User: The target is the glycine cleavage system transcriptional repressor from Gallaecimonas.

Target sequence: MRHLALCVFGPDKPGIVEKLSRLVFDHQGSWYGASLAHLAGRFAGIVDVKVPEEHYSAFAAALQDIDELDIRIAEGNLAPGTGNCRDVTLNLVANDRTGIVHELTSTLSRLGVNIEEMTTGCHPGHNYGELFFAKARLKVPAEVKLDAIRQQLEDCGDDWMLELDE

Starting minibinder sequence: SEQIHRDQKVLRKALKEFKKQYKENHPDYSEENGEDRILLLQKALLFMKLFREYRRQGVSSAEAVAILMKILQ

The two are predicted to dock like this:
């Protein structure tokens, strides 16, 4: 079995995931996971699959034949370093402002916290301008305490409403 | 820095209670209604901002919470 990461990019059209899953199935592959999204009129993400070595060349050719999709095939890796890290979910709500994503991400980076997944957006407020939302799955080193993360993030603004959950 | 940390703990607890009381005092509130959720979040953010302003003015954390619990419902 050959472990593959499929980087997928294309227009926002229905049926893309069904096409990908069909090709994986037709080539005797196993679908291990995916992180895929529609955003800003595009479809993009990564699919984690395994395909028998004898099916690899045909599978790769079929992927490249899909209309309007740009697919990059890379070798899949074993799970990232297994050190003393734990999963933490971050939810942030704040008044939107320029640089808010940079302030969030630079603070986490300074603490050695890796962002595994992050979804952000803005929502028109009723009377107070726009709201910023962020939800992130974090890999937190075992030596870093959640209270330290909370305090550093809360120091970014008077209006940063945070939840951190394990 | 000790005062800031203590104030943050008070504020986190107060916000949980504020959201709970808001929903109890607004029986028409629905989690499925996006406008209801946004308004509550905006009031919660305003609660946080005004709490900090009261604290900078020397109002105790307990007094600031008591005032904001009443006026932002």
């Amino acid at each position: 079995m050959r472990h593959l990461a499929l980087c997928v990019f294309g227009p926002d059209k229905p049926g893309i995931v069904e096409k990908l899953s069909r090709l994986v199935f037709d080539h005797q592959g196993s679908w291990y996971g995916a992180s895929l999204a529609h955003l800003a009129g595009r479809f993009a993400g990564i699919v984690d699959v395994k395909v028998p070595e004898e099916h690899y060349s045909a599978f790769a050719a079929a992927l490249q034949d899909i209309d309007e999709l740009d697919i990059r095939i890379a070798e899949g890796n074993l799970a990232p370093g297994t050190g003393n890290c734990r999963d933490v979910t971050l939810n942030l709500v704040a008044n939107d402002r320029t640089g808010i994503v940079h302030e969030l991400t630079s603070t986490l980076s300074r603490l050695g916290v890796n962002i595994e997944e992050m979804t952000t957006g803005c929502h028109p407020g009723h009377n107070y301008g726009e709201l910023f939302f962020a939800k992130a799955r974090l890999k937190v080193p075992a030596e870093v305490k959640l209270d330290a993360i909370r305090q550093q993030l809360e120091d970014c603004g008077d209006d940063w409403m945070l939840e951190l959950d394990e | 820095s000790e005062q800031i940390h203590r104030d943050q703990k008070v504020l986190r607890k107060a916000l949980k209670e504020f959201k709970k009381q808001y929903k109890e005092n607004h029986p028409d509130y629905s989690e499925e209604n996006g406008e209801d959720r946004i308004l509550l979040l905006q009031k919660a953010l305003l609660f946080m901002k005004l709490f900090r302003e009261y604290r900078r003015q020397g109002v105790s954390s307990a007094e600031a919470v008591a005032i904001l619990m009443k006026i932002l419902q």

The structures and binding effects here all come from computation, not measurement.

The first replacement is I38N, in the binder's second helix, where Ile38 rests against the target's His123, Leu131 and Phe133. Is this variant predicted to be the better binder?

Model: No, it is predicted to be worse, so the starting design stays. No reliable bound arrangement emerges, leaving no new contacts to describe. A polar amide is probably a poor substitute for isoleucine on this largely hydrophobic patch.

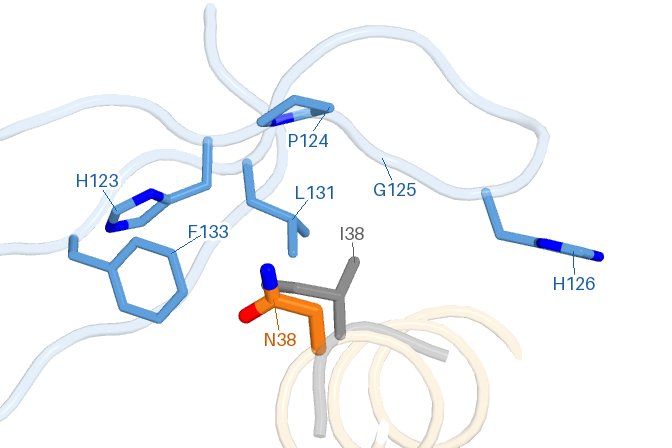
I38N is shown near target His123, Leu131 and Phe133, with the old side chain gray, the new one orange and target residues blue. These views use one predicted model apiece and draw its polar contacts as dashes; a bond that most other predictions lack is treated as absent in the text.

User: Next come L41I and R52F together. Binder Leu41 touches target Phe133, and binder Arg52 forms a salt bridge with target Asp158. How does this variant fare against the starting design?

Model: It fares better in the predictions, and both replacements carry forward. Ile41 still touches Phe133, while Phe52 lies against Asp158 without the salt bridge. Binder Lys49 gains contact with target Asp159, and binder Ile38 loses contact with Phe133. This variant alone cannot show which replacement is responsible.

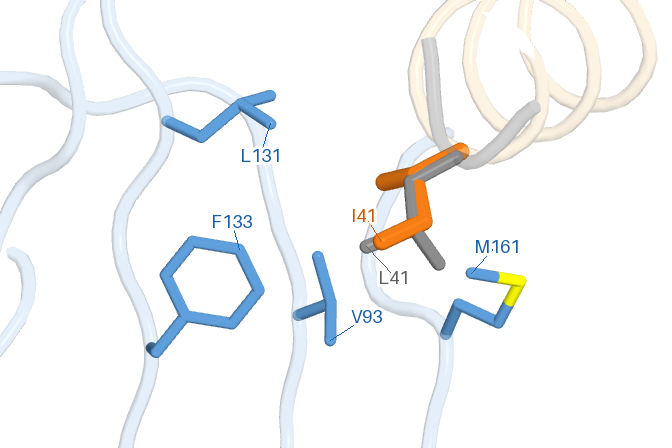
L41I is shown with target Val93, Leu131, Phe133 and Met161.

User: In the binder's first helix, Ile4 only grazes target Asp155. What is the expected affinity change for I4L?

Model: None to speak of is predicted, so Ile4 stays. Leucine makes the same marginal contact, and presumably neither hydrocarbon side chain has much to offer a carboxylate.

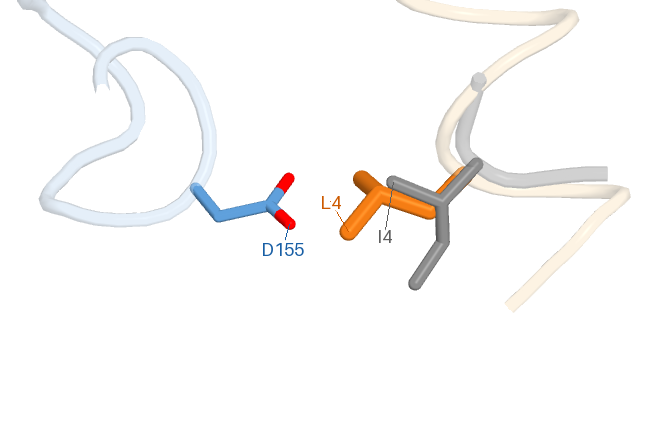
I4L is shown beside target Asp155.

User: Gly34, in the binder's second helix, has no lasting contact with the target. Would G34E help or hurt the interaction?

Model: It is predicted to help, and this becomes the best design so far. Glu34 lies against target His123 and hydrogen bonds to it. The likely advantage is a side chain with the reach and the acceptor atoms to engage that histidine, both of which glycine lacks.

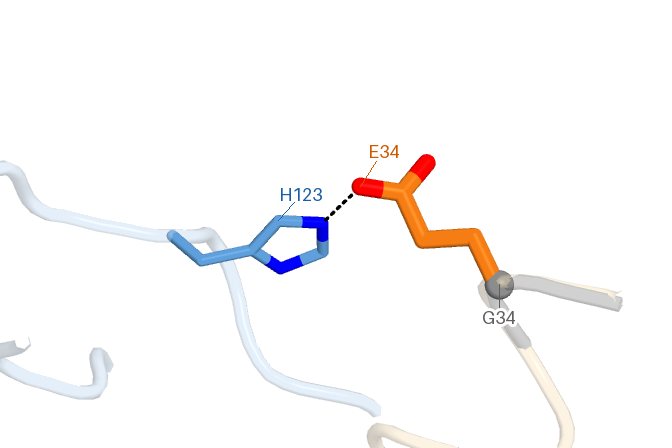
G34E is shown beside target His123.

User: Binder Leu15, in the first helix, just brushes target Met161. Tell me plainly whether L15E helps or harms binding.

Model: Neither, really, as modelled, so Leu15 stays. Glu15 and binder Lys19 both settle against Met161, but binder Ile41, Ala44 and Lys49 lose their respective contacts with target Phe133, Met161 and Asp159. The gains and losses may simply cancel.

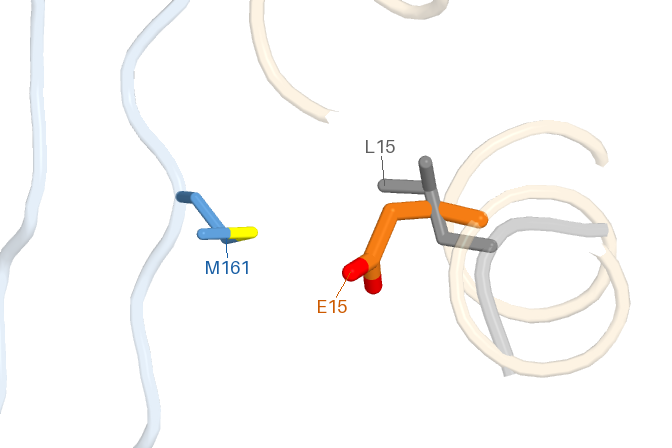
L15E is shown beside target Met161.

User: Binder Phe52 lies against Asp158 in a target loop. Is complex formation favoured or disfavoured by F52N?

Model: Disfavoured, according to the prediction, so Phe52 is kept. Asn52 still touches Asp158, but its small amide probably covers the loop less well than an aromatic ring. Elsewhere, binder His5 gains a hydrogen bond to target Gln151, while binder Gln8, Arg12 and Ala44 give up contacts.

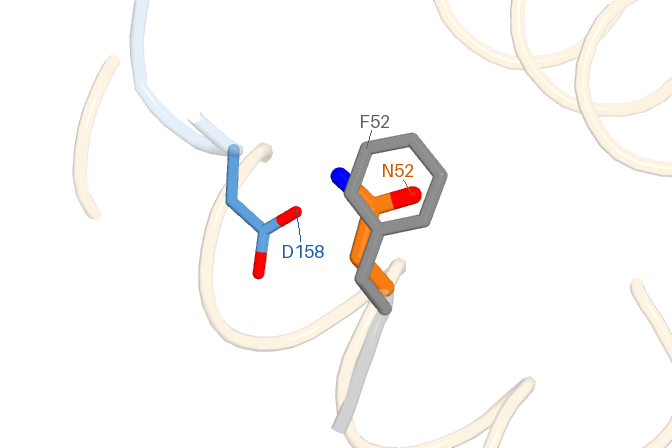
F52N is shown beside target Asp158.

User: Leu45, in the binder's second helix, nestles against the target's strand residues Val93, Ala94 and Met161. Is the L45V variant predicted to be the better binder?

Model: No, it is predicted to be far worse, and Leu45 stays. Val45 loses those partners and touches target Asp159 instead, although binder Ile41 picks up Val93. Valine is also hydrophobic, but it is shorter and branches closer to the backbone, so it probably cannot fill the space that leucine occupies.

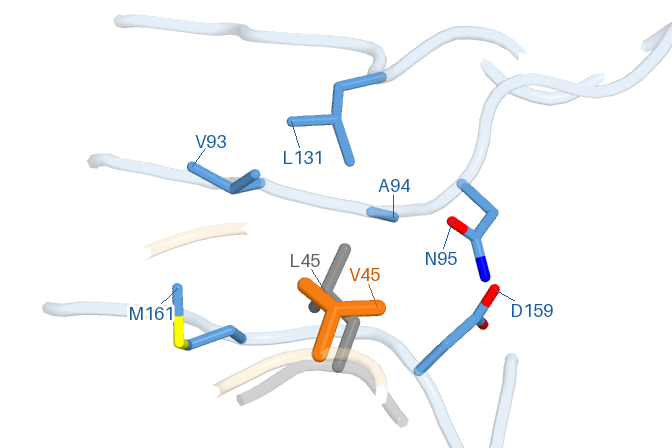
L45V is shown among target residues including Val93, Ala94, Asp159 and Met161.

User: Another variant pairs L45Y with K49R, replacing that same leucine and the binder lysine that touches target Asp159. How does it compare with the best design so far?

Model: It is predicted to fare far worse, so neither replacement is kept. Tyr45 retains leucine's partners, extends to target Tyr128 and Leu131, and hydrogen bonds to target Asn95 and the Asp159 backbone. Arg49 also hydrogen bonds to Asn95. However, binder Glu34 lets go of target His123, and binder Gln8 loses its bond to target Asp155. The bulky ring may shift the binder despite the added contacts, but its effect cannot be separated from the arginine's.

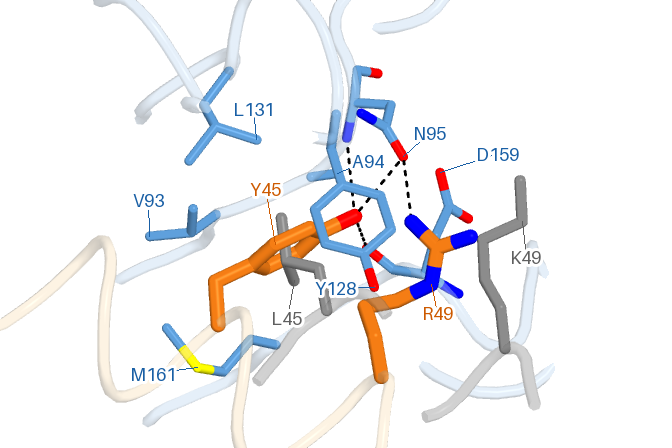
L45Y and K49R are shown among target residues including Val93, Asn95, Tyr128, Asp159 and Met161.

User: I41L restores the binder's original leucine where Ile41 touches target Phe133. What affinity change is expected?

Model: Essentially none is expected, and Ile41 remains. Leu41 touches Phe133 too, so either side chain seems to suit that ring. This suggests that the earlier gain from L41I with R52F comes mainly from Phe52.

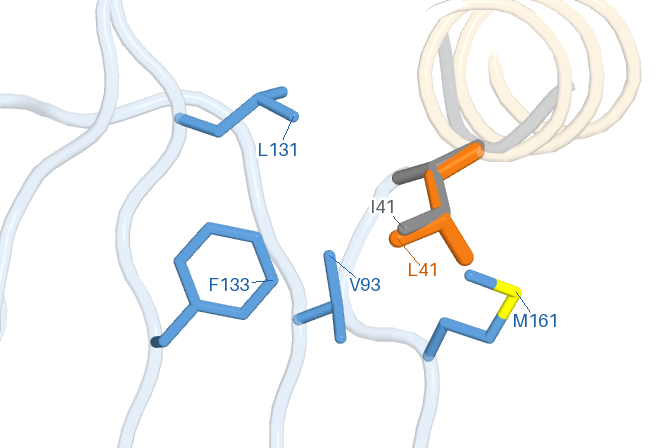
I41L is shown with target Val93, Leu131, Phe133 and Met161.

User: Arg12, in the binder's first helix, forms a salt bridge with target Glu154 and lies against target Arg150 despite their like charges. Would R12K help or hurt?

Model: It is predicted to hurt, so Arg12 stays. Lys12 keeps the positive charge but makes no persistent contact with the target. Charge alone seems insufficient here, and arginine's longer reach and flat guanidinium group probably matter against this target helix.

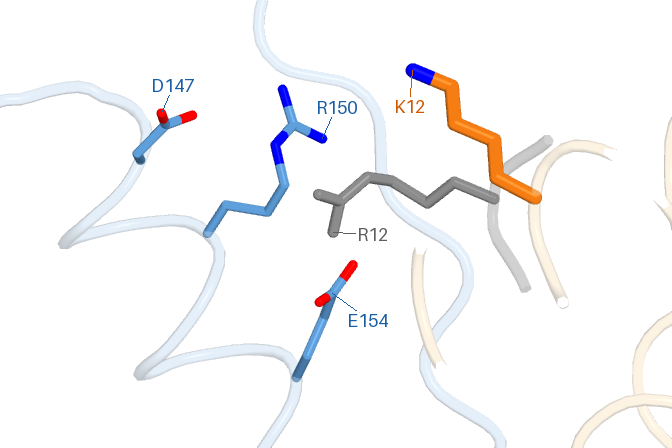
R12K is shown with target Asp147, Arg150 and Glu154.

User: Binder Gln42 sits against target Gly125, His126, Tyr128 and Leu131, and hydrogen bonds to the target backbone at His126 and Gly129. Tell me plainly whether Q42L helps or harms binding.

Model: It greatly harms predicted binding, and Gln42 is kept. Leu42 still touches Gly125, Tyr128 and Leu131, but its side chain cannot form hydrogen bonds. The loop's backbone likely needs a polar partner, and covering it with hydrocarbon would leave that need unmet.

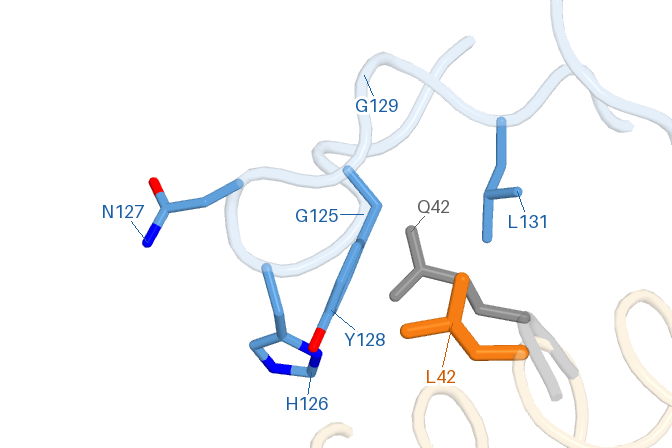
Q42L is shown among target residues including Gly125, His126, Tyr128, Gly129 and Leu131.

User: R12E again replaces the binder arginine that meets target Arg150 and Glu154. Does it favour or disfavour complex formation?

Model: Formation is predicted to be strongly disfavoured, so Arg12 remains. The binder's placement is too uncertain to read contacts from. Glutamate might in principle pair with Arg150, but replacing the salt bridge to Glu154 with repulsion plausibly outweighs that.

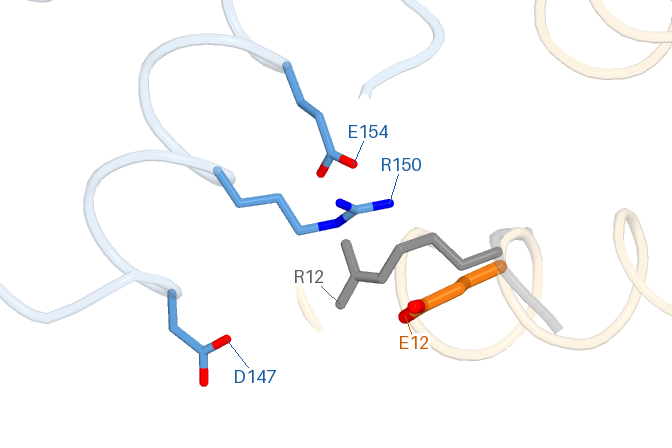
R12E is shown with target Asp147, Arg150 and Glu154.

User: Now take I41F with L46V. Binder Ile41 touches target Phe133, while binder Leu46 has no regular partner on the target. Is this variant predicted to bind better?

Model: No, it is predicted to bind far worse, and neither replacement carries forward. There is no trustworthy model of this complex to explain why. Phenylalanine could crowd the interface, or valine could weaken the binder's helix, but neither is tested alone.

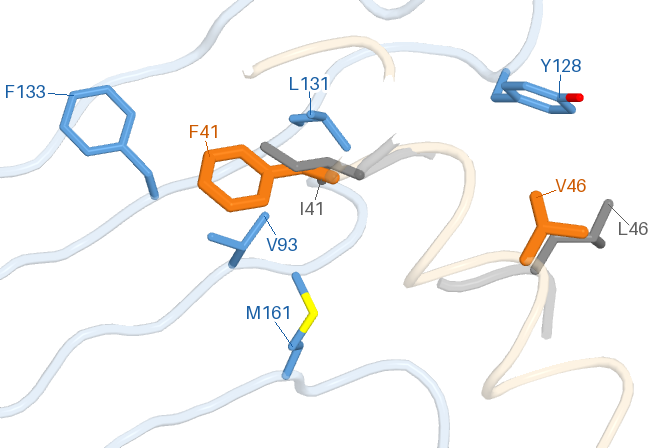
I41F and L46V are shown with target Val93, Tyr128, Leu131, Phe133 and Met161.

User: Binder Glu34 touches and hydrogen bonds to target His123. How does E34S fare compared with the best design so far?

Model: It fares far worse in the predictions, so Glu34 stays. Ser34 has no sustained contact with the target. Serine can form hydrogen bonds but is probably too short to reach the histidine, which fits glutamate's advantage over glycine.

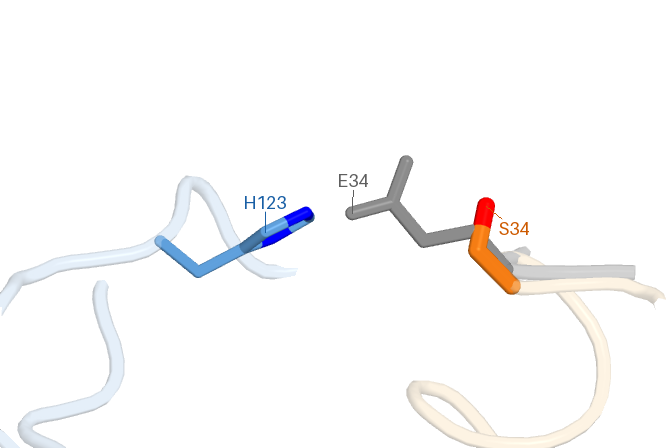
E34S is shown beside target His123.

User: Arg56, in the binder's second helix, forms a salt bridge with target Asp158. What is the expected affinity change for R56E?

Model: A large decrease is expected, and Arg56 is kept. Glu56 does not hold on to the target, and binder Glu34, Ile38 and Lys49 lose some packing as well. The likely cause is a lost salt bridge combined with a negative charge facing an acidic loop.

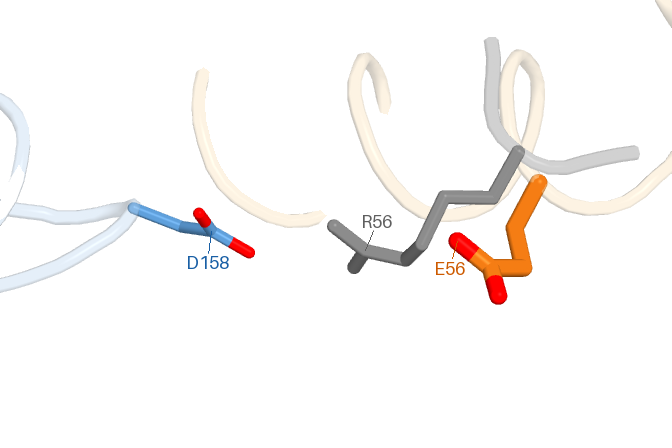
R56E is shown beside target Asp158.

User: Gln8, in the binder's first helix, rests against target Glu154 and hydrogen bonds to target Asp155. Would Q8K help or hurt the interaction?

Model: It hurts the computed interaction, so Gln8 stays. Lys8 forms salt bridges with both acids, so the local contacts do not explain the result. Binder His5, Ala44 and Lys49 lose their packing against the target, which may mean the new pairing costs some fit elsewhere.

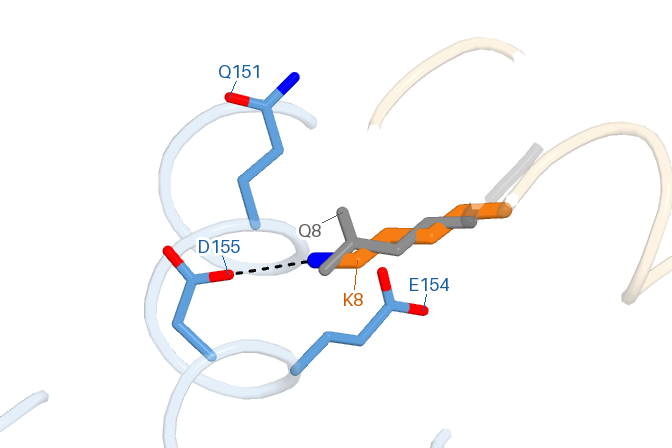
Q8K is shown with target Gln151, Glu154 and Asp155.

User: I4R replaces binder Ile4, which has only its glancing contact with target Asp155. Plainly, does it help or harm binding?

Model: It helps predicted binding and is carried forward. Arg4 forms salt bridges with target Asp155 and Asp158, and hydrogen bonds to the target backbone at Glu154 and Gly157. Binder Gln8 loses its bond to Asp155, and binder Glu34 stops packing against target His123 while keeping its hydrogen bond. A long, positive side chain apparently engages this acidic stretch in a way that isoleucine and leucine cannot.

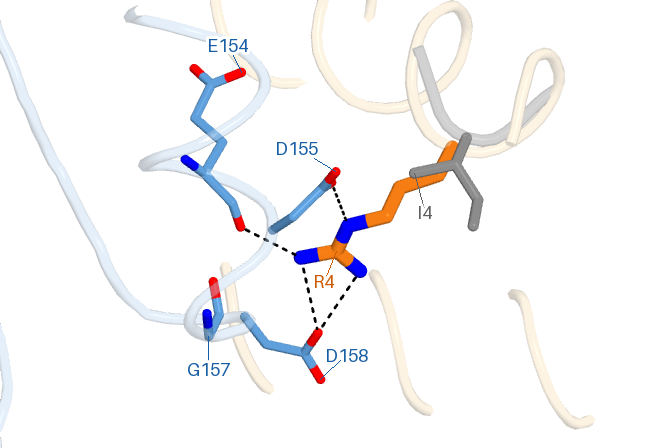
I4R is shown with target Glu154, Asp155, Gly157 and Asp158.

User: Which design is best overall?

Model: The one carrying I4R, G34E, L41I and R52F. It is predicted to bind far better than the starting design, and its interface is modelled with confidence.

Final sequence: SEQRHRDQKVLRKALKEFKKQYKENHPDYSEENEEDRILLIQKALLFMKLFFEYRRQGVSSAEAVAILMKILQ

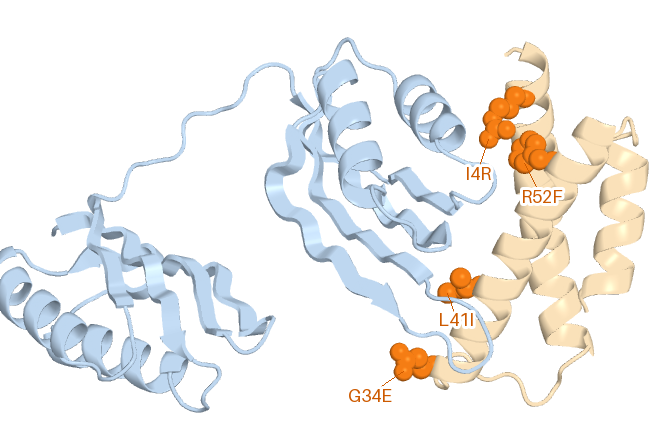
The whole final complex is shown with the target pale blue, the binder pale orange and the side chains that differ from the start as orange spheres.

User: What does this target want from a binder?

Model: The predictions favour medium-sized hydrophobic side chains against the target's strands: binder Ile38 on target His123, Leu131 and Phe133, isoleucine or leucine at binder position 41, and binder Leu45 on target Val93, Ala94 and Met161. Beside these, they favour polar groups with enough reach, with binder Glu34 bonding to target His123 and binder Gln42 to the target's loop backbone.

Along the target's acidic stretch from Glu154 to Asp159, they favour arginine at binder positions 4, 12 and 56. Positive charge is not preferred everywhere, though, since glutamine outranks lysine at binder position 8, and phenylalanine appears the best of those tried at 52.

In the binder, they argue against acids at 12 or 56, lysine at 12, asparagine at 38 or 52, shorter side chains at 34 or 45, and leucine at 42. Aromatic rings at 41 or 45 also look risky, although each appears only alongside another replacement.